# Shaping an antibody Fv against an archaeal PIN domain

An asparagine at the end of a target helix sits in the middle of this binding site, where heavy-chain and light-chain loops meet. The target is a PIN domain-containing protein from a Candidatus Lokiarchaeota archaeon, and the binder is an antibody Fv. All structures and outcomes here are computed, so experiments might show different effects on binding.

Target sequence: MIILDISSAIHILNGNESLKNVIDKFGADKFGITSPTIFELYHGIYKLRYLKRKIPELNFENLLEDLEDFIKQLHVFSLNERAANLGAKIHMELKGKRQEIDVFDCLIAAIIITNGFKQIITRNQKHFEKIKELVLYTF

Starting design: VH: QVQLQQSGDDLVKPGASVKLSCKASGYTFTKYYIDWIKQRPGQGLEWIGRISSDGSRIYYNEIFKGKATLTVDISSSTAYIQLSSLSSEDSAVYFCARLGSGMGGLLYWGQGTSVTVSS VL: DIQMTQSPASLSASVGETVTITCRTSGDDEGYLAWYQQKQGKSPQLLVYNEDNLADGVPSRFSGSGSVTQYTLKISSLQPEDFGNYYCQHGYFQLFTFGGGTKVEIK

Co-folded model of the target and the binder:
């Protein structure tokens, strides 16, 4: 199981790469996405609709459909109590070492770890390299 | 070899419409979006929008809403842009372009089509 | 709305000099950035994609850097063929914005 983070997912959703080509490139049996990443992706689309600019209704509808189709091709791993606990611990441990990373990256890492996985595809390797339990890939 | 071949230059009257074409070859047309870009004489580049190869997904720059209409014909591997209610501000070179595989950048560009709006 | 501010609008430099072009985004949105070169009367050519990756066949004297709101194109040891116009382009969720452009002229 290899997990896509928000940076890798955005690259695919931009049309820069297809999920099929990513699957073929890394040769893993299964690919997943976490609920904090799903939140960030929807949040980005709703920001375009409700805050930053009034994008055309067709653009908004197409972005939502693309995101839904993308998620349907992946295994979804949700934030539960155990992952929330570990995520909070990771965040505070790194902050105490003056190596703080974003809260959502900590939650993503915690979901991966608590499900017994370690492999993540990210375009933000510097964010996750401080979490030694993870094996990082990029494209 | 990826190639985007655009239709010939047009001279058109104010208030008319024009439809420009971009014929793709050398790749699997159904795998990539086609982008359209405007450049007025001596000016910068403006992104107009992009369309999926089956026409099911279209994204517009808001300033071209109501001005530009993007379409595709899968059987001929051709993308189209229609410009309506032409004025002197629409006089420009229009490019079609495609992203590079796995790239966040437009690697392949058509040669451009010059549209001139005059009486 | 994501607005792009590209600077300078023009610069003059001699062959062999190092020049730097900057693009700033107006938002806090993360996206991806590309750089293009355009010669007069020609189509744009991709130089850099995803902030810091050189397109195939682009000389190593070109380099891109930056993230989030500030991005830089550096041309080391400027050559005669490097004079022309340069554009940044920011992308976010299928939506693109070009910078205003920079004209690089021979001194």
């Amino acid at each position: 199981m290899i997990i896509l983070d928000i940076s890798s997912a955005i690259h695919i959703l931009n049309g820069n790469e297809s999920l099929k080509n990513v699957i073929d490139k890394f040769g893993a049996d299964k690919f997943g996405i976490t609920s904090p990443t799903i939140f960030e992706l929807y949040h980005g689309i709703y920001k375009l609709r409700y805050l930053k600019r009034k994008i055309p209704e067709l653009n908004f509808e197409n972005l939502l459909e693309d995101l839904e189709d993308f998620i349907k091709q992946l295994h979804v791993f949700s934030l539960n109590e155990r992952a929330a606990n570990l995520g909070a611990k990771i965040h505070m441990e790194l902050k105490g070492k003056r190596q703080e990373i974003d809260v959502f990256d900590c939650l993503i890492a915690a979901i991966i770890i608590t499900n017994g996985f370690k492999q993540i595809i990210t375009r933000n390797q510097k964010h996750f390299e401080k979490i030694k339990e993870l094996v990082l890939y990029t494209f | 070899q990826v190639q985007l071949q655009q239709s010939g230059d047009d001279l058109v009257k104010p208030g008319a419409s024009v439809k420009l074409s971009c014929k793709a070859s050398g790749y699997t047309f159904t795998k990539y979006y086609i982008d359209w870009i405007k450049q007025r004489p001596g000016q910068g580049l403006e992104w107009i929008g992009r369309i999926s190869s089956d026409g099911s997904r279209i994204y517009y720059n808001e300033i071209f809403k109501g001005k530009a209409t993007l379409t595709v014909d899968i059987s001929s591997s051709t993308a189209y842009i229609q410009l309506s209610s032409l004025s002197s501000e629409d006089s420009a070179v229009y490019f079609c372009a495609r992203l590079g595989s796995g790239m966040g950048g437009l690697l392949y560009w058509g040669q451009g089509t010059s549209v001139t709006v005059s009486s | 709305d994501i607005q792009m501010t590209q600077s300078p609008a023009s610069l003059s430099a001699s062959v062999g000099e190092t020049v730097t072009i900057t693009c700033r985004t107006s938002g806090d949105d993360e996206g991806y950035l590309a750089w293009y070169q355009q010669k007069q009367g020609k189509s744009p050519q991709l130089l850099v994609y995803n902030e810091d990756n050189l397109a195939d066949g682009v000389p190593s004297r070109f380099s891109g850097s930056g993230s989030v709101t500030q991005y830089t194109l550096k041309i080391s040891s400027l050559q005669p063929e490097d004079f022309g116009n340069y554009y940044c382009q920011h992308g976010y969720f299928q939506l693109f914005t070009f910078g205003g452009g920079t004209k690089v002229e021979i001194k």

Numbering is sequential along each chain rather than by an antibody convention. The central asparagine is target Asn14. Around it lie a hydrophobic patch including Ile10, Ile45 and Leu48, a loop carrying Asn16, and an acidic helix face bearing Glu65, Asp66 and Asp69. Each variant is compared with the baseline, the best design up to that point, and its edits are kept only if it takes the baseline's place.

## 1. Aromatics in the heavy-chain loops

Heavy-chain R57W + L99I + G102F underperforms by a wide margin in silico. In the baseline, heavy-chain Arg57 forms salt bridges with the acidic face, Leu99 rests against target Asn16, and the Gly102 backbone hydrogen-bonds to target His11 and Asn16. The variant cannot be placed reliably, so lost charge and added bulk are only possible explanations.

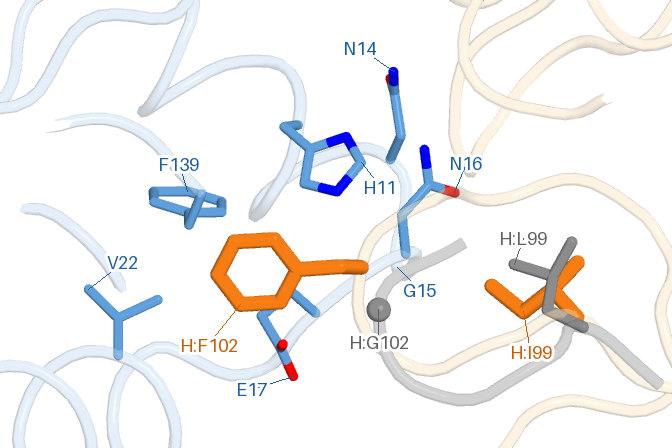
Heavy-chain G102F and L99I, overlaid on the earlier pose near target His11 and Asn16, with old side chains gray, new ones orange and target residues blue. The close-ups each come from a single predicted structure, whose polar contacts are dashed; only those that persist from model to model count as bonds in the text.

## 2. Side chains in CDR-H2 and CDR-L3

Heavy-chain I58Q + light-chain L95F gives a predicted loss. Heavy-chain position 58 keeps its backbone hydrogen bond to target Asn62. Light-chain Leu95 only grazes target Leu48, Ile55 and Asn59, whereas phenylalanine lies against them and reaches Leu63. The fuller packing leaves the loss unexplained.

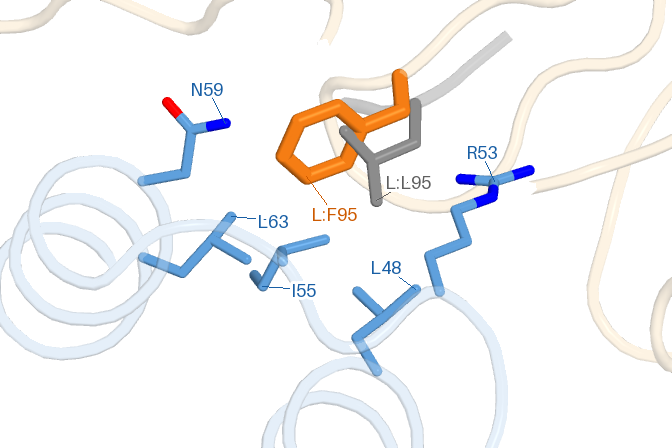
Light-chain L95F among target Leu48, Ile55, Asn59 and Leu63.

## 3. Polar replacements on both chains

Heavy-chain R57N + S101H + light-chain Y92Q comes out far behind in the prediction, with no dependable pose. Asparagine lacks the charge and reach that Arg57 brings to the acidic face, and glutamine removes the ring that meets target Leu48. Histidine enlarges a residue that only skirted target Asn16 and Glu17. Any of these could contribute.

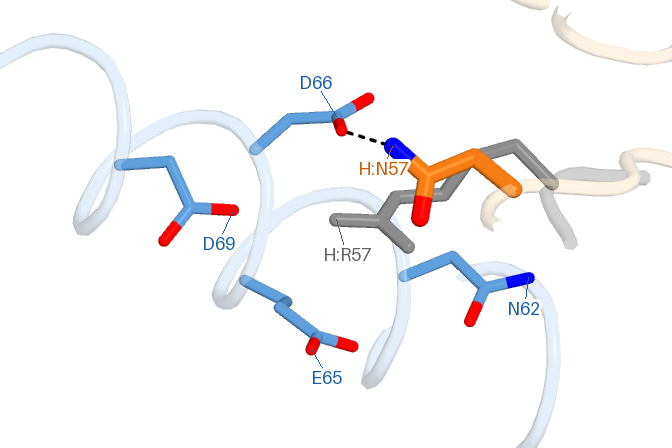
Heavy-chain R57N facing target Asn62, Glu65, Asp66 and Asp69.

## 4. A proline and an arginine

Heavy-chain G104P + light-chain Y92R scores far below the baseline. Proline makes closer contact with target Asn16 than glycine did, but arginine only brushes Leu48, which tyrosine lay against. Heavy-chain Arg50 also loses its hydrogen bond to the target Asn14 backbone. A charge may suit the hydrophobic patch poorly, or proline may distort CDR-H3.

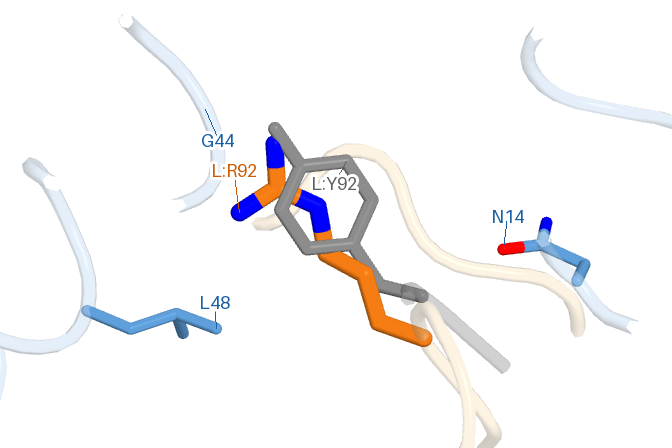
Light-chain Y92R near target Asn14, Gly44 and Leu48.

## 5. Charges in CDR-H3

Heavy-chain G102D + G104R underperforms in silico. Asp102 touches target Lys25 but gives up the backbone hydrogen bonds to His11 and Asn16, while Arg104 finds no lasting partner. Heavy-chain Met103 now meets target His11 and Ile12, suggesting that the loop has shifted into a less favorable arrangement.

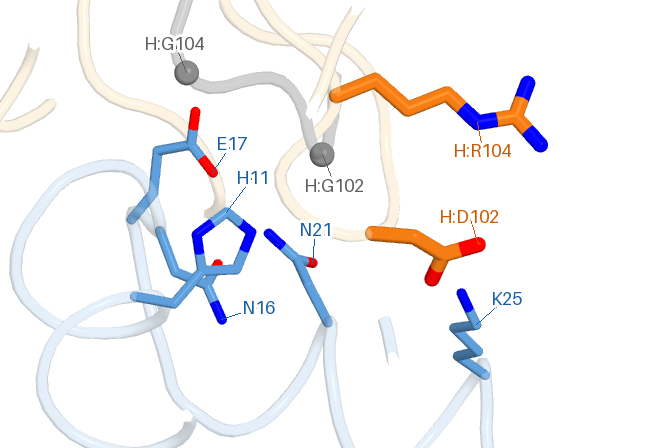
Heavy-chain G102D and G104R with target His11, Asn16 and Lys25.

## 6. Arginines in CDR-H3

The predicted loss for heavy-chain G100R + G102R is large, and the binding geometry becomes uncertain. Baseline Gly100 lies at the edge of target Asn16, and Gly102 bonds to it backbone to backbone. Such a close approach may leave little room for long, charged side chains.

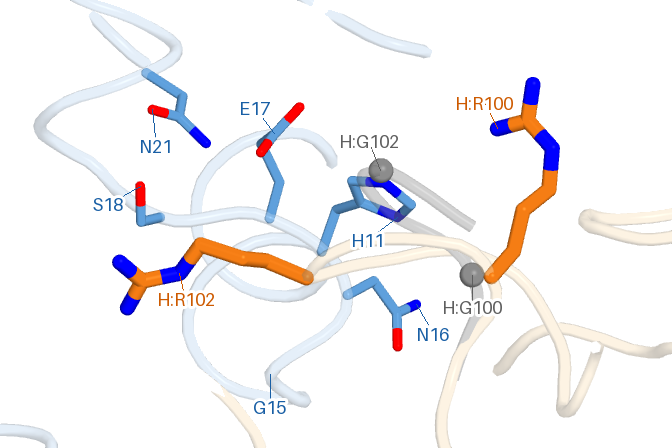
Heavy-chain G100R and G102R overlaid on the earlier pose, near target His11, Asn16 and Glu17.

## 7. Small polar residues on the heavy chain

Heavy-chain R57T + G100N falls far behind in the prediction. Threonine still touches target Asn62, but the salt bridges to Glu65, Asp66 and Asp69 disappear. Asn100 makes no persistent contact in place of glycine's glancing one. The missing charge pairing is the likeliest cause, although the edits are not tested apart.

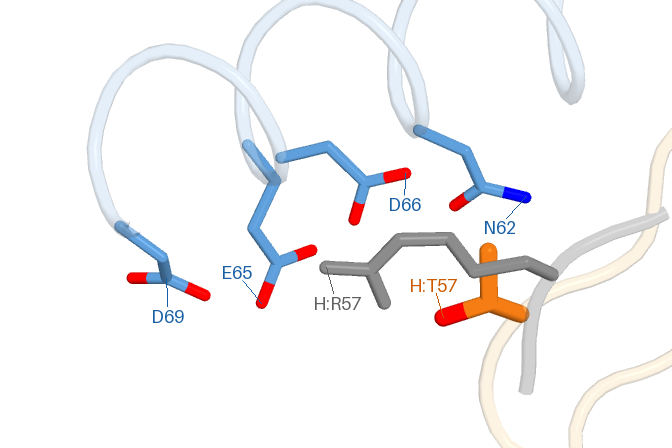
Heavy-chain R57T opposite target Asn62, Glu65, Asp66 and Asp69.

## 8. The first CDR of each chain

Heavy-chain F29L + Y33F + light-chain E30N outperforms the starting design in silico and becomes the baseline. Neither new heavy-chain residue holds a target contact, and Tyr33 had only grazed target Asp66. Light-chain Asn30 settles against target Ile6, Ser7 and Ile10, which glutamate did not engage. A shorter, neutral side chain plausibly suits this largely nonpolar spot, but the gain belongs to the combination.

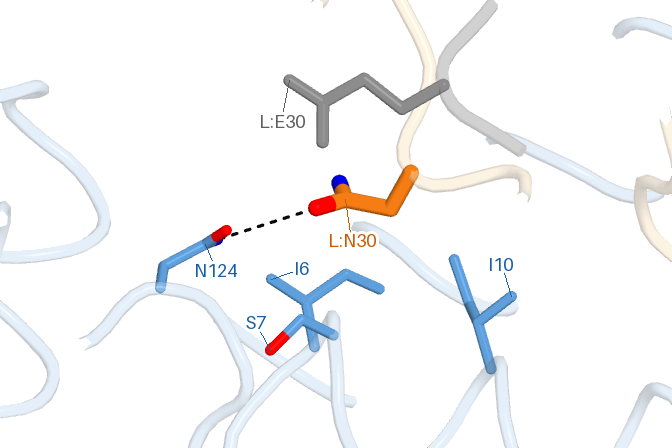
Light-chain E30N beside target Ile6, Ser7, Ile10 and Asn124.

## 9. Light-chain position 94

Light-chain Q94I alone produces a predicted loss. Glutamine hydrogen-bonds to the backbone of target Leu13 and Asn14 and lies against Asn14 and Leu63. Isoleucine retains only the Leu63 contact. The amide probably satisfies exposed backbone groups at the helix end, which a hydrocarbon cannot do.

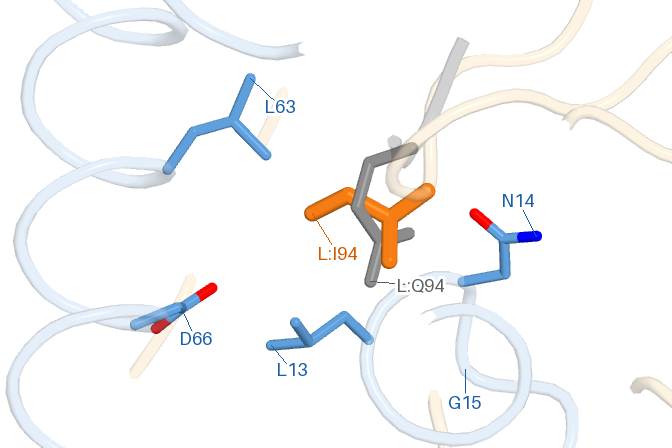
Light-chain Q94I next to target Leu13, Asn14 and Leu63.

## 10. Rings in CDR-H1 and CDR-L3

Heavy-chain F33Y + light-chain F96P scores below the baseline. Restoring tyrosine recovers only a faint contact with target Asp66. Proline abandons the contact of light-chain Phe96 with target Asn14, and heavy-chain Leu99 parts from target Asn16. Weaker packing at the center could explain the result, though the reversion may also matter.

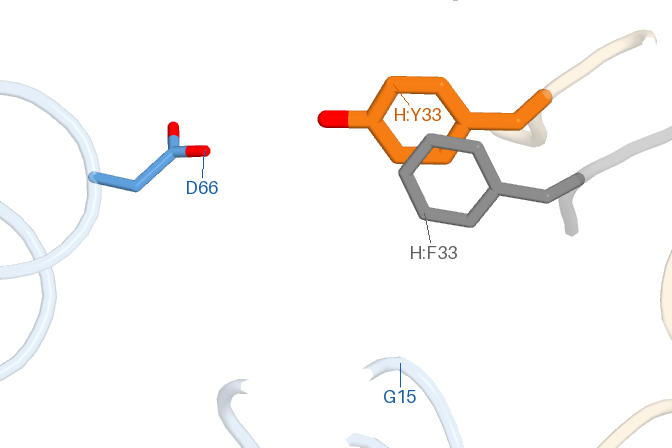
Heavy-chain F33Y with target Gly15 and Asp66.

## 11. Light-chain position 93

Light-chain F93L comes out ahead in the prediction and is carried forward. Leucine keeps the contacts with target Ile10, Gly44, Ile45 and Leu48 and the backbone hydrogen bond to Asn14, while giving up Leu13, Leu41 and Leu63. Neighboring light-chain Tyr92 shifts its contact from target Leu48 to Ile10. Since this edit stands alone, the smaller hydrophobe appears to fit better despite touching less.

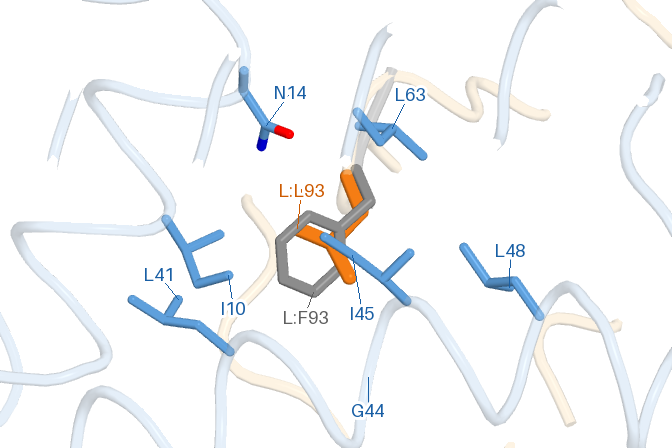
Light-chain F93L among target Ile10, Gly44, Ile45 and Leu48.

## 12. A tyrosine on each chain

Heavy-chain Y59I + light-chain Y32H incurs a large predicted loss and yields no trustworthy pose. Heavy-chain Tyr59 spans target Asn59, Asn62 and Leu63 and hydrogen-bonds to Asp66, a dual role that isoleucine cannot play. Histidine also shrinks the light-chain ring resting on target Asn16, so responsibility is unclear.

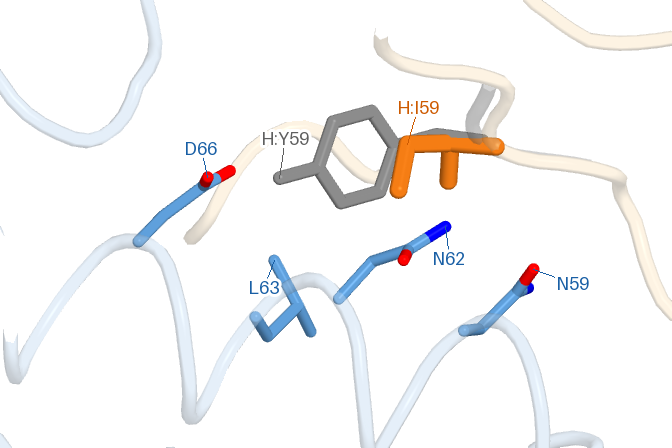
Heavy-chain Y59I near target Asn59, Asn62, Leu63 and Asp66.

## 13. The same tyrosines with a CDR-H3 leucine

Heavy-chain Y59G + L99I + light-chain Y32H greatly underperforms in silico, again without a reliable placement. Glycine removes the Tyr59 side chain altogether, and the other edits alter residues that lie against target Asn16. Because this variant and the previous one share Y32H, the pair cannot show which tyrosine matters more.

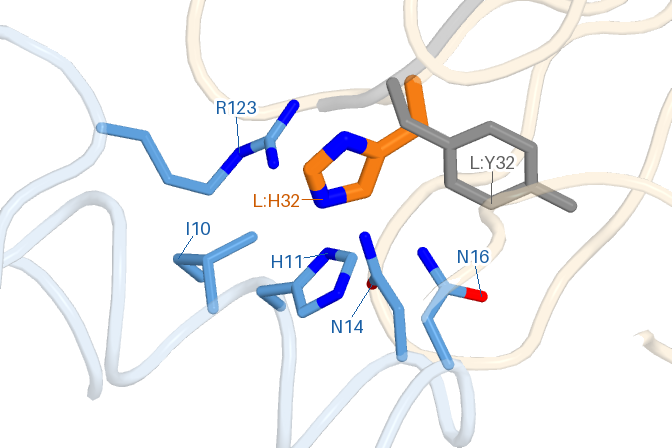
Light-chain Y32H near target His11, Asn14, Asn16 and Arg123.

## 14. Exchanging arginines in CDR-H2

Heavy-chain R50V + Y59R + G104I scores far below the baseline, and its pose is unresolved. Valine cannot reproduce the hydrogen bond from Arg50 to the target Asn14 backbone. Arginine might pair with target Asp66 but lacks the flat ring of Tyr59, and isoleucine adds bulk where glycine skims target His11 and Asn16.

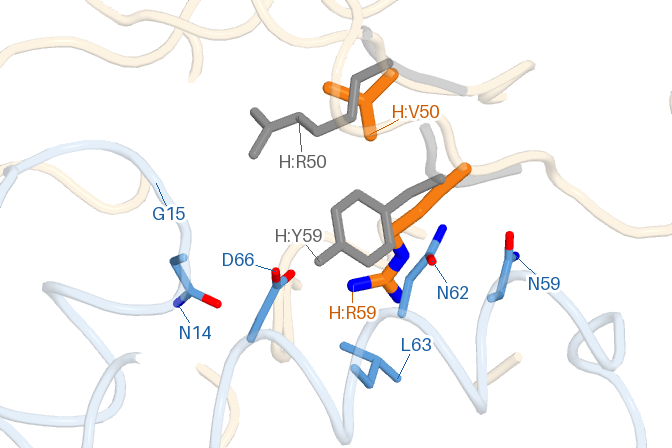
Heavy-chain R50V and Y59R with target Asn14, Asn62, Leu63 and Asp66.

## 15. Hydrophobes on the heavy chain

For heavy-chain R57V + G102L + G104W, the prediction is a large loss with no credible pose. Valine cannot form the salt bridges of Arg57 with target Glu65 and Asp66. Leucine and tryptophan may crowd the stretch of CDR-H3 that approaches target His11 and Asn16.

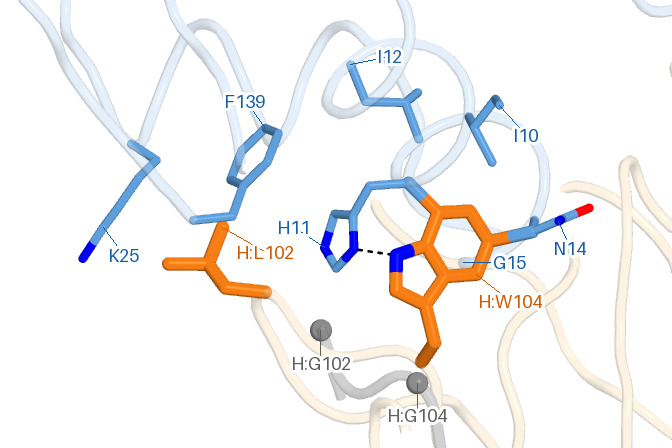
Heavy-chain G102L and G104W near target His11, Ile12, Asn14 and Lys25.

## 16. Glutamine, serine and glycine

Heavy-chain R57Q + G102S + light-chain N30G comes out far behind in the prediction. Gln57 hydrogen-bonds to target Asp66, but the salt bridges are gone. Ser102 keeps the backbone bond to target Asn16 and adds bonds to His11 and Glu17. Light-chain Gly30 loses asparagine's packing on target Ile6 and Ile10 and its hydrogen bond to Asn124. These losses apparently outweigh the new polar contacts.

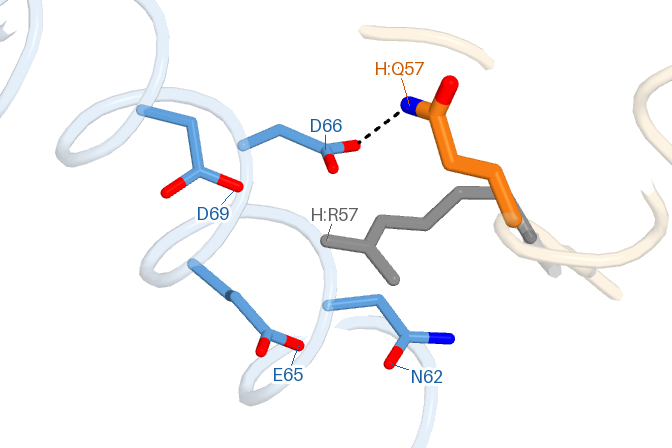
Heavy-chain R57Q facing target Asn62, Glu65, Asp66 and Asp69.

## 17. A serine removed and a serine added

Heavy-chain S53N + light-chain G91S delivers a predicted gain and becomes the baseline. Heavy-chain position 53 stays clear of the target. Light-chain Ser91 hydrogen-bonds to target Asn14, which glycine only approached. Nearby, light-chain Tyr32 gains a hydrogen bond to target His11, and the Gly31 backbone gains one to Arg123. The added hydroxyl is the likelier contributor, although it is not isolated.

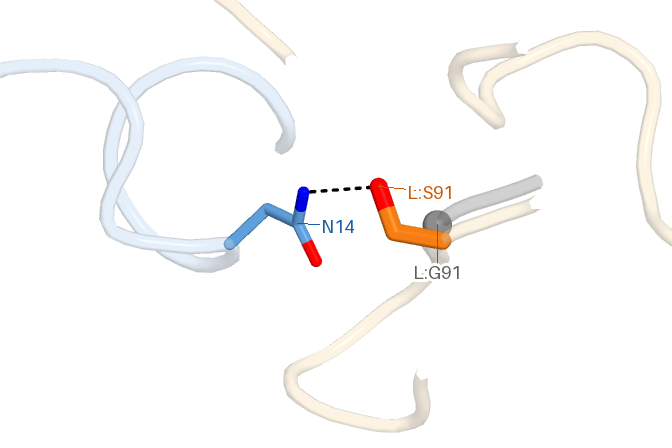
Light-chain G91S beside target Asn14.

## The resulting design

Variant 17 is the best overall, scoring far above the starting design with a confidently modelled interface. It carries heavy-chain F29L + Y33F + S53N and light-chain E30N + G91S + F93L.

Final design: VH: QVQLQQSGDDLVKPGASVKLSCKASGYTLTKYFIDWIKQRPGQGLEWIGRISNDGSRIYYNEIFKGKATLTVDISSSTAYIQLSSLSSEDSAVYFCARLGSGMGGLLYWGQGTSVTVSS VL: DIQMTQSPASLSASVGETVTITCRTSGDDNGYLAWYQQKQGKSPQLLVYNEDNLADGVPSRFSGSGSVTQYTLKISSLQPEDFGNYYCQHSYLQLFTFGGGTKVEIK

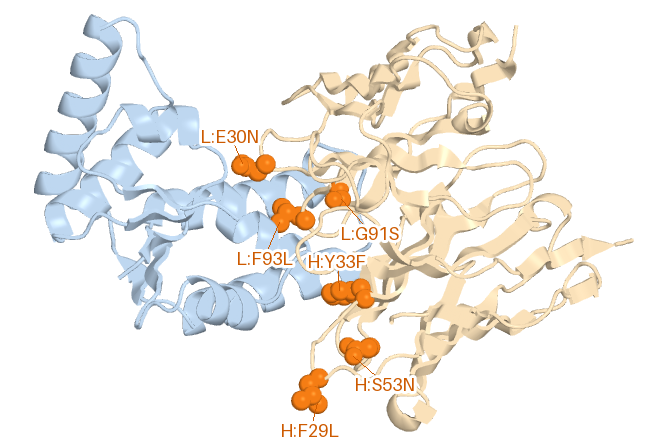
The final complex, with the target pale blue, the binder pale orange and side chains that differ from the start as orange spheres.

## What the target wants from a binder

The predictions favor hydrogen-bonding partners around target Asn14: light-chain Ser91 and Gln94 and heavy-chain Arg50. At the hydrophobic patch they prefer leucine to phenylalanine at light-chain position 93, with Tyr92 alongside and neutral Asn30 against target Ile6 and Ile10. Only the preferences at light-chain positions 93 and 94 rest on single edits; the others are inferred from combinations.

The acidic helix appears to call for a long, positive side chain at heavy-chain position 57, supported by the ring and hydroxyl of Tyr59. Target Asn16 is best met, in these models, by heavy-chain Leu99, light-chain Tyr32 and a glycine-rich CDR-H3 that can offer its backbone.

The predictions argue against neutralizing heavy-chain Arg57, placing bulk or charge at heavy-chain positions 100, 102 and 104, and trading the amide of light-chain Gln94 for a hydrophobe. They also caution against judging by contact area alone, since the smaller side chain at light-chain position 93 touches less of the target and is predicted to fare better.